The target is a DUF4248 domain-containing protein from Parabacteroides.

Target sequence: MENSFNQNRVWGWGELALQYFPNISQKSATMQLLKWVRVSDKLVDQLEASGWHPRKKFLTPRQKDYIVHHLGEP

Starting antibody Fv, numbered sequentially along each chain: VH: QVQLVQSGAEVKKPGASVKVSCKASGYDSSKYDMHWVRQAPGQGLEWMGYIDSDDDKAKYAQNFQDRVTMTRDTSISTAYMELSRLRSDDTAVYYCARGGDDTDTYALDYWGQGTTVTVSS VL: DIVMSQSPSSLSASVGDRVTITCKSSQSDDPSSPGNFFIAWYQQKPGKSPKLLIYWIRYRDSGVPDRFSGSGSGTDFTLTISSLQPEDFATYYCQQGDGTFTFGQGTKLEIK

Predicted starting complex, target first:
Amino acid sequence: MENSFNQNRVWGWGELALQYFPNISQKSATMQLLKWVRVSDKLVDQLEASGWHPRKKFLTPRQKDYIVHHLGEP
Amino acid sequence: QVQLVQSGAEVKKPGASVKVSCKASGYDSSKYDMHWVRQAPGQGLEWMGYIDSDDDKAKYAQNFQDRVTMTRDTSISTAYMELSRLRSDDTAVYYCARGGDDTDTYALDYWGQGTTVTVSS
Amino acid sequence: DIVMSQSPSSLSASVGDRVTITCKSSQSDDPSSPGNFFIAWYQQKPGKSPKLLIYWIRYRDSGVPDRFSGSGSGTDFTLTISSLQPEDFATYYCQQGDGTFTFGQGTKLEIK
Repeated sequence: MENSFNQNRVWGWGELALQYFPNISQKSATMQLLKWVRVSDKLVDQLEASGWHPRKKFLTPRQKDYIVHHLGEP
Repeated sequence: QVQLVQSGAEVKKPGASVKVSCKASGYDSSKYDMHWVRQAPGQGLEWMGYIDSDDDKAKYAQNFQDRVTMTRDTSISTAYMELSRLRSDDTAVYYCARGGDDTDTYALDYWGQGTTVTVSS
Repeated sequence: DIVMSQSPSSLSASVGDRVTITCKSSQSDDPSSPGNFFIAWYQQKPGKSPKLLIYWIRYRDSGVPDRFSGSGSGTDFTLTISSLQPEDFATYYCQQGDGTFTFGQGTKLEIK
């Protein structure tokens, strides 16, 4: 079901990345999602203000919501 | 505490092989890449290759492709680098270094203490 | 393979100075080029293993003092030490890493 990513829980970065890029390896998806996030200074600022940095393994529900709001639903 | 402990110094003759071990502790080593980097005396860092945590396959720097083998035994959390057909210019300190996982790729955040390999006639 | 051209190869500076070290990637700054985001900086003191300072151009590793900062875009990257301390005597390396890794040749920083 396409709305499973709307669950209000902690998400793995790689877990979320595979929603956006489901047909490549998790490590490739992780890198590609980071590239998409890094393009937007506004998104990066929101994420960093909420305690995120690129080496975080997990996203808070708020951090996941920032990404989905900015990039759109996978 | 993440720790990478390497095997001891080696003295080898040209044409021989050397196998350096790197024992990981303090984390799940099966989830992280392991890289090997060497440093000749007075020289910079030279990347040799790594083992990918996803499929346990090694990828090597082009100039080592024909002579290096990287493996690991996850049951004892130990990675190995074997360099064959040694030459005097292979004299260096060899480091293992931890690479990324599914959220942190492409930076080497923990390094072993280094293993000195001396190749002399 | 990507070449990381680091400059200067050595420099001397005094405690309190601002120091800038640069790295240039031979990789195109094409947005599809993966290595231009994954730039790291390492410090190596004599007789010691390298230590990660900066990853992904500008993020400090845990415990790295605020005087270390990274910046850059495209193919040009910079490590800055804003107020040099005696313990910063070391050699510094930039590194590009996406699949395969390439180090710059190093910058030896000597304290006057």

Every structure and binding effect described here is computed rather than measured.

## Design 1: heavy-chain D54E, light-chain Y59N

This design combines heavy-chain D54E with light-chain Y59N, and it is predicted to bind more tightly than the starting antibody. In CDR-H2, the longer glutamate still lies against target K27 and adds hydrogen bonds to its backbone and to target S25. In CDR-L2, asparagine keeps the tyrosine's hydrogen bond to target E48 with less bulk. Nearby, light-chain W56 reaches target V44 and light-chain R58 pairs with target D45. Either change could be responsible, and this design becomes the template.

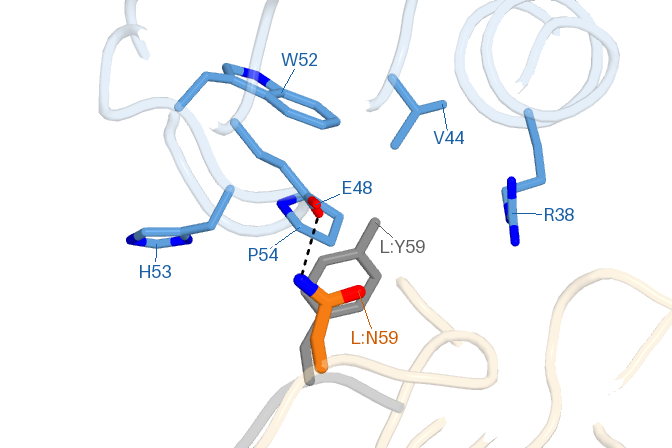
Light-chain Y59N, with the old side chain in gray, the new in orange, and target residues including E48 and P54 in blue. Dashes in these pictures mark polar contacts in a single prediction; the text follows the consensus of the predictions, so the two can differ.

## Design 2: light-chain S33N and F37V

With light-chain S33N and F37V in CDR-L1, predicted binding improves greatly. Asparagine grazes target K35, where serine had no stable contact. Valine keeps the phenylalanine's contacts with target K35 and R38 but gives up target V39, which light-chain P34 picks up, while light-chain I57 meets target R38. Removing the ring may let both loops settle against this helix. Both changes are carried forward.

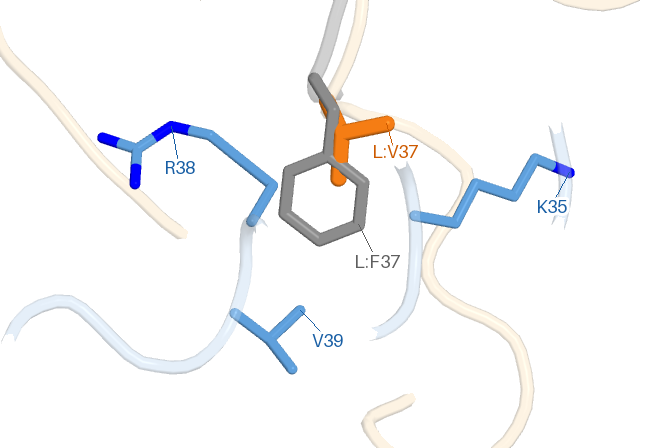
Light-chain F37V beside target K35, R38 and V39.

## Design 3: heavy-chain D101Y, light-chain W56M

Versus the template, the variant with heavy-chain D101Y and light-chain W56M is predicted to be the weaker binder. In CDR-H3, tyrosine touches target K57 but cannot replace the aspartate's salt bridge, and heavy-chain D102 loses hydrogen bonds to target Q26 and T30. In CDR-L2, methionine covers less hydrophobic surface than tryptophan, missing target V44 and W52. The template stays.

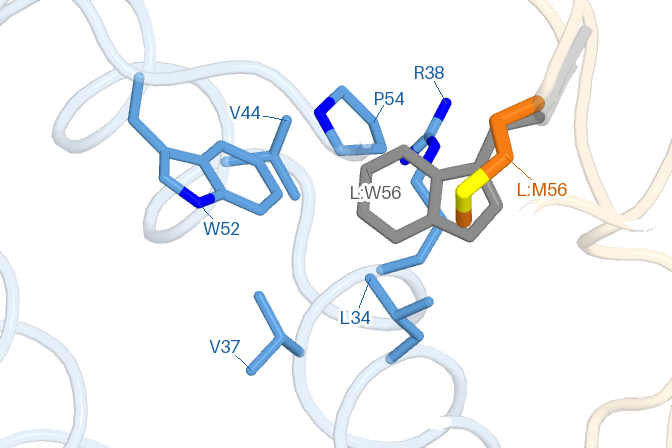
Light-chain W56M among target L34, R38, V44, W52 and P54.

## Design 4: light-chain W56Q and R58K

Here the changes are light-chain W56Q and R58K, and the result is a far looser binder in the prediction. The complex cannot be placed reliably, so only the old contacts offer clues. Polar glutamine is presumably a poor substitute for a broad ring against target L34, V44 and W52, and lysine may not span target D45 and E48 as arginine does. Neither is kept.

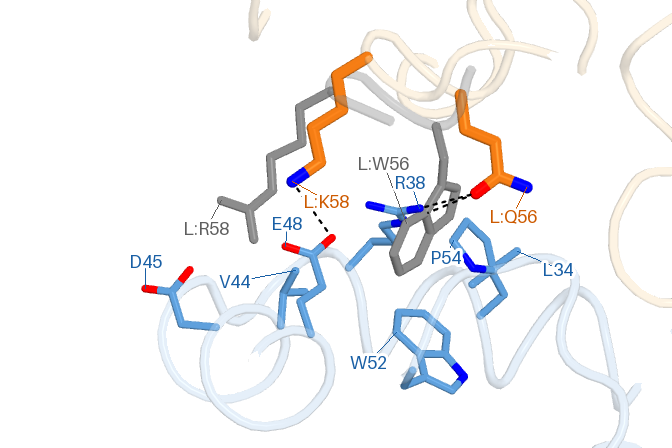
Light-chain W56Q and R58K with target L34, V44, D45, E48 and W52.

## Design 5: heavy-chain D33E, light-chain P34K

With heavy-chain D33E and light-chain P34K, computed binding weakens. The CDR-H1 glutamate preserves the salt bridge to target K27, though heavy-chain E54 loses its hydrogen bond to target S25. In CDR-L1, proline rests against target K35 and V39, whereas lysine finds no lasting partner, perhaps because this helix is already positively charged. The template is unchanged.

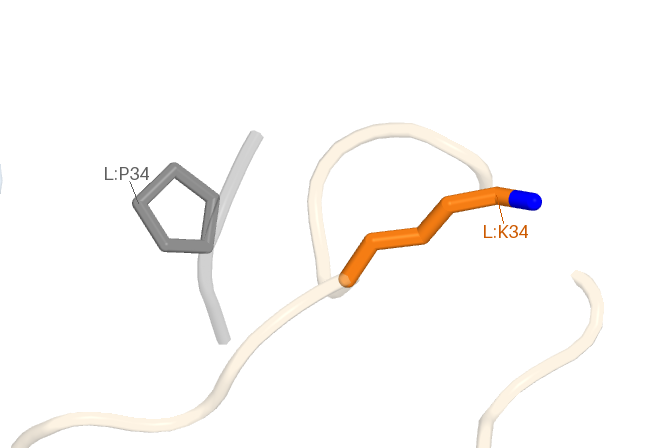
Light-chain P34K, with the old binder overlaid on the new pose and no target residue near enough to draw.

## Design 6: light-chain P34S and V37L

Against the template, the light-chain P34S and V37L variant is expected to be much the weaker binder. Each CDR-L1 position sheds a contact: serine keeps target K35 but loses V39, and leucine keeps target R38 but loses K35. The fit may depend on rigid proline and compact valine, and the template retains both.

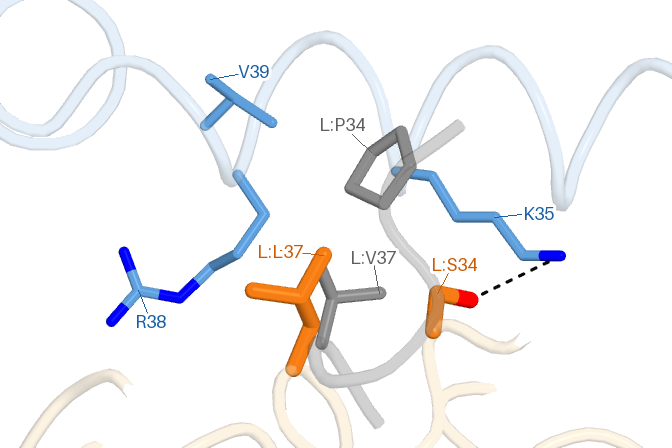
Light-chain P34S and V37L next to target K35, R38 and V39.

## Design 7: light-chain R58N and D61Y

Light-chain R58N and D61Y are evaluated together, giving a much looser predicted binder. In the template's CDR-L2, the arginine forms salt bridges with target D45 and E48, and the aspartate with target R55. Neutral replacements cannot make those pairs, a likely cause, although the variant's modelled placement is too uncertain to read new contacts from. Both changes are dropped.

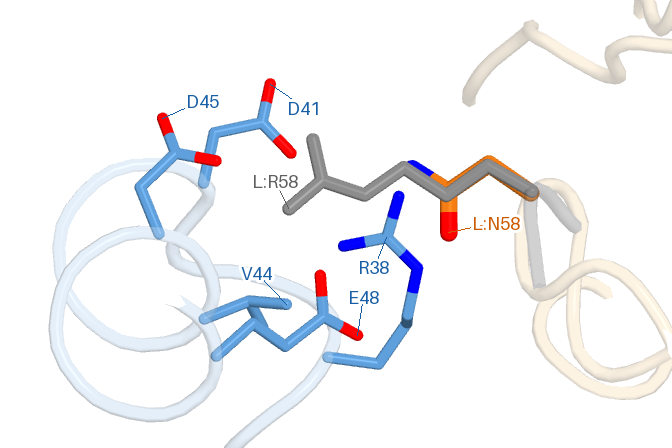
Light-chain R58N, with the variant overlaid on the template's pose, near target R38, D45 and E48.

## Design 8: heavy-chain Y106G and A107E

With heavy-chain Y106G and A107E in CDR-H3, modelled binding improves. Alanine only brushes target R55, while glutamate forms a salt bridge with it. Glycine gives up the tyrosine's contact with target M31, and heavy-chain D104 comes to lie against target K27. The new charge pair plausibly drives the gain, though glycine may also help the loop rearrange. This design becomes the template.

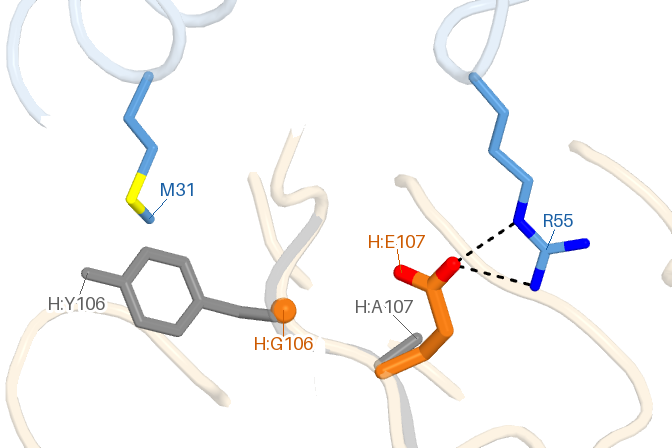
Heavy-chain Y106G and A107E with target M31 and R55.

## Design 9: heavy-chain D33W, light-chain S32L

Compared with the new template, the heavy-chain D33W and light-chain S32L variant is predicted to bind far more weakly. Tryptophan leans on target K27 but forfeits the salt bridge, and heavy-chain E54 loses its hydrogen bonds there. The CDR-L1 leucine gains backbone hydrogen bonds to target Q32 and W36, where serine made little contact, but these apparently do not compensate. Neither change is kept.

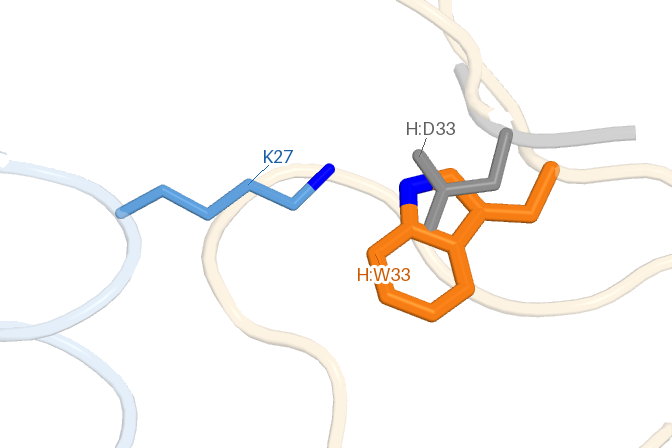
Heavy-chain D33W beside target K27.

## Design 10: heavy-chain D101F, light-chain G97L

This design carries heavy-chain D101F and light-chain G97L, and it is computed to be a looser binder. Like tyrosine earlier, phenylalanine trades the salt bridge to target K57 for simple packing, and heavy-chain T103 loses its hydrogen bond to that lysine. In CDR-L3, leucine lacks even the glycine's faint contact with target M31. The template stands.

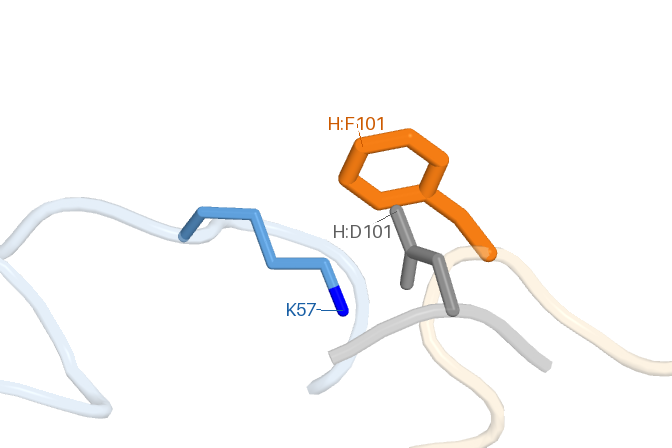
Heavy-chain D101F beside target K57.

## Design 11: light-chain N33L and F38A

With light-chain N33L and F38A, predicted binding weakens sharply. The CDR-L1 phenylalanine covers target M31, L34 and K35, and alanine is too short to reach them. Leucine sits more firmly against target K35 than asparagine does, but light-chain P34 and V37 both lose that residue, suggesting that the ring supports the surrounding loop. Both changes are discarded.

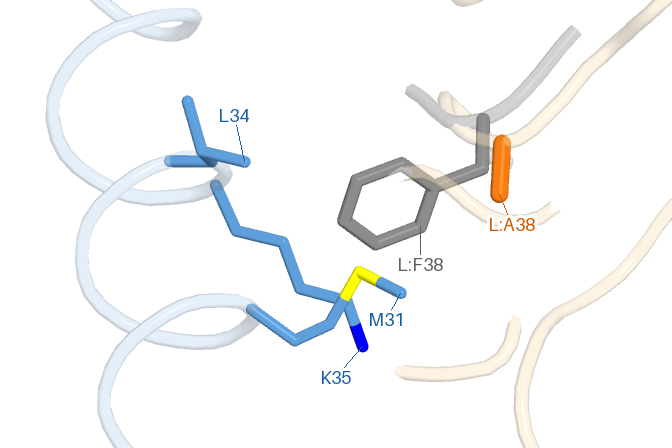
Light-chain F38A with target M31, L34 and K35.

## Design 12: heavy-chain G100A, light-chain G97K

Versus the template, the heavy-chain G100A and light-chain G97K variant is modelled as a far weaker binder. The direct contacts explain little: the CDR-H3 alanine loses a glancing contact with target K27, and lysine skims target M31 much as glycine does. Heavy-chain T103 and T105 lose interactions with target K57 and P54, respectively, so loop shape may be disturbed. The glycines stay.

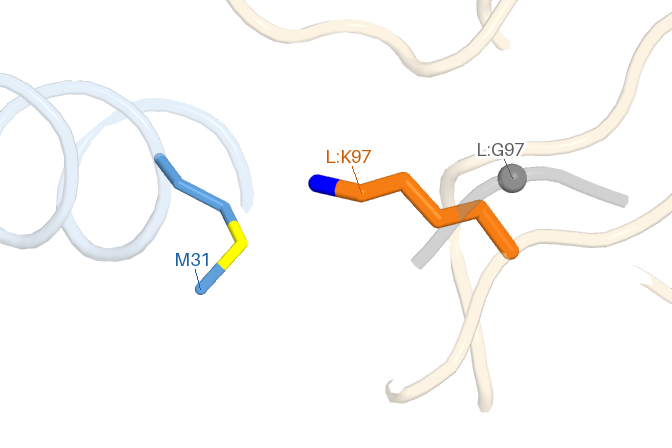
Light-chain G97K near target M31.

## Design 13: heavy-chain D104L, light-chain R58H

The pair under evaluation is heavy-chain D104L and light-chain R58H, and the predicted result is a looser binder. The CDR-H3 leucine only grazes target K27 and M31, which the aspartate lies against. Histidine avoids the arginine's like-charge approach to target R38 and hydrogen bonds to target R38 and E48, but the salt bridges to target D45 and E48 disappear, probably a poor trade. The template stays.

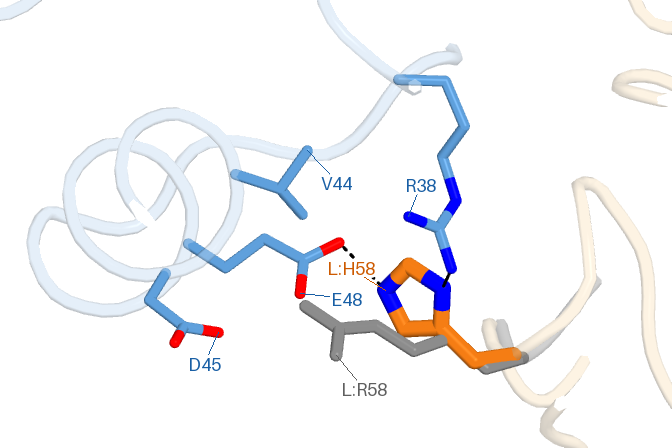
Light-chain R58H among target R38, V44, D45 and E48.

## Design 14: heavy-chain T103K, light-chain I57Y

With heavy-chain T103K and light-chain I57Y, predicted binding holds about steady. The CDR-H3 lysine gives up the threonine's hydrogen bond to target K57, but reaches target W13 and L34 and bonds to the backbone of target P54 and K56. The CDR-L2 tyrosine meets target R38, as isoleucine does. The added contacts bring no clear net gain, and neither change is adopted.

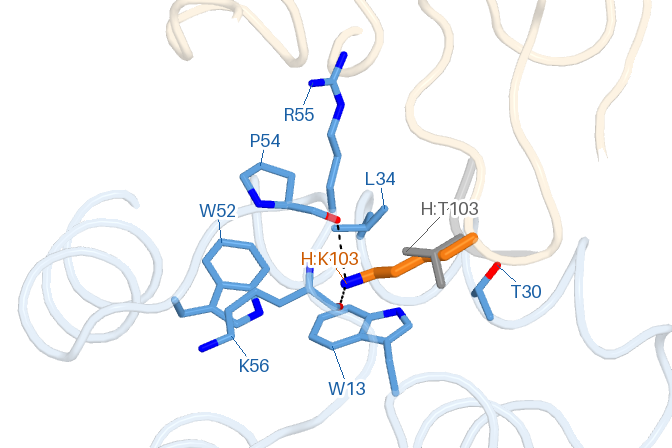
Heavy-chain T103K with target W13, L34, P54 and K56.

## Design 15: light-chain F38M and Y55R

Relative to the template, the light-chain F38M and Y55R variant is expected to bind much more weakly. Methionine retains target M31 and K35 but misses L34. The framework tyrosine lies against target P54 and R55, and its replacement loses that packing while putting a positive charge next to target R55, where repulsion is likely. Both aromatic residues stay.

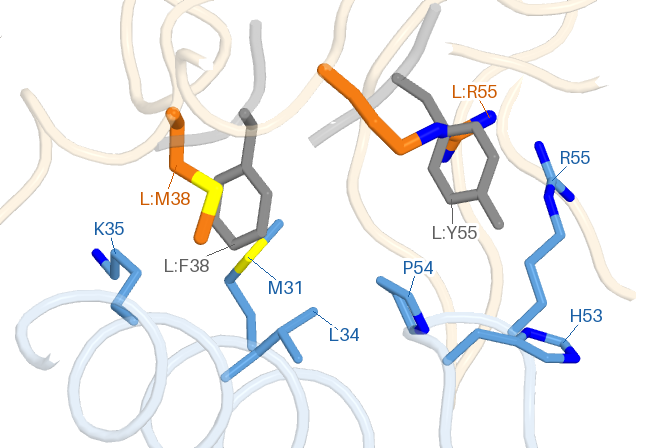
Light-chain F38M and Y55R with target M31, L34, K35, P54 and R55.

## Design 16: heavy-chain S53F and G100R

Heavy-chain S53F and G100R come together here, producing a far looser binder in the computation. The CDR-H2 phenylalanine makes fuller contact with target K27 than serine, and arginine bonds to the backbone of target P54. However, heavy-chain T103 shifts from target K57 toward K27, T30 and M31, again suggesting that CDR-H3 rearranges without its glycine. The template is unchanged.

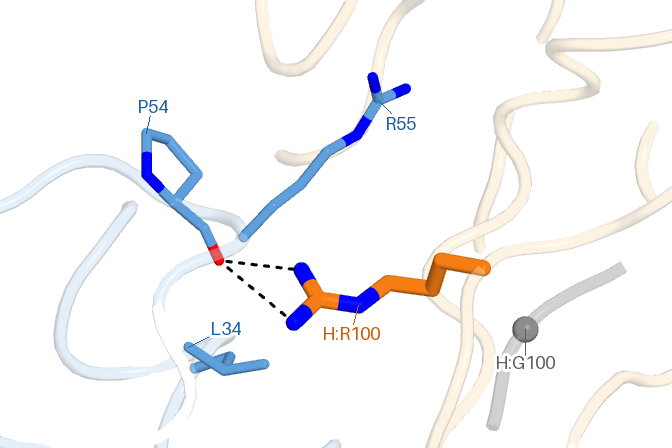
Heavy-chain G100R near target L34, P54 and R55.

## Design 17: heavy-chain D101E, light-chain Y55L

With heavy-chain D101E and light-chain Y55L, modelled binding weakens greatly. Glutamate keeps the charge, yet replaces the salt bridge to target K57 with packing and a backbone hydrogen bond, so length seems to matter. Leucine retains target R55 but loses the tyrosine's contact with target P54. Although heavy-chain D109 gains a salt bridge to target R55, neither change is kept.

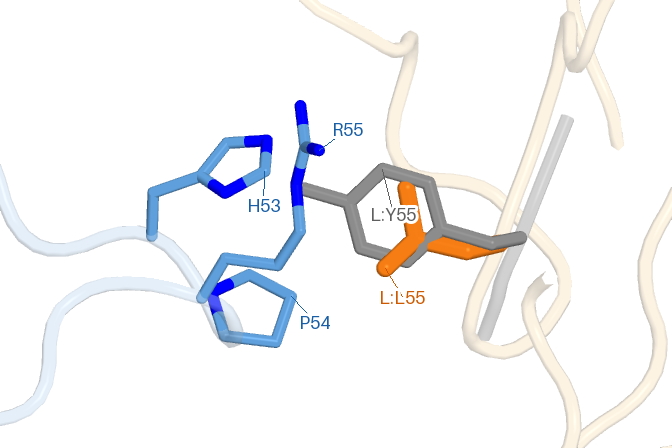
Light-chain Y55L beside target H53, P54 and R55.

## What the predictions favor

The best design is design 8, predicted to bind far more tightly than the start, with a confidently modelled interface. It carries heavy-chain D54E, Y106G and A107E, and light-chain S33N, F37V and Y59N.

Its sequence: VH: QVQLVQSGAEVKKPGASVKVSCKASGYDSSKYDMHWVRQAPGQGLEWMGYIDSEDDKAKYAQNFQDRVTMTRDTSISTAYMELSRLRSDDTAVYYCARGGDDTDTGELDYWGQGTTVTVSS VL: DIVMSQSPSSLSASVGDRVTITCKSSQSDDPSNPGNVFIAWYQQKPGKSPKLLIYWIRNRDSGVPDRFSGSGSGTDFTLTISSLQPEDFATYYCQQGDGTFTFGQGTKLEIK

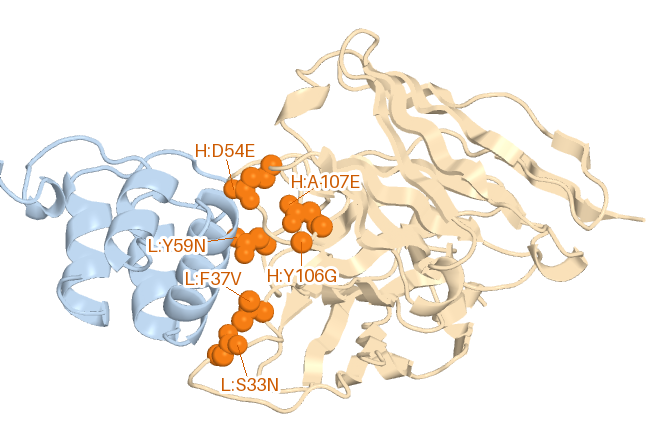
The whole final complex, with the target pale blue, the binder pale orange, and side chains that differ from the start as orange spheres.

The predictions favor acidic side chains facing the target's basic residues. Heavy-chain D33, D52 and E54 surround target K27, and heavy-chain D101 and D102 pair with target K57. Heavy-chain E107 and light-chain D61 engage target R55, and light-chain D98 meets target K35. The charges reverse at target D45 and E48, where arginine is favored at light-chain position 58.

They also favor aromatic rings on the nonpolar surface: light-chain F38 over target M31 and L34, light-chain Y55 against target P54, and light-chain W56 across target L34, V44 and W52. Compact light-chain P34 and V37 suit the helix around target K35, and glycine appears preferable at heavy-chain 100 and light-chain 97.

Because the changes come in pairs, each single-position preference is an inference. On that footing, the predictions argue against trading salt bridges for bulk, replacing those aromatic rings, lengthening heavy-chain D101, or placing a positive charge beside target R55.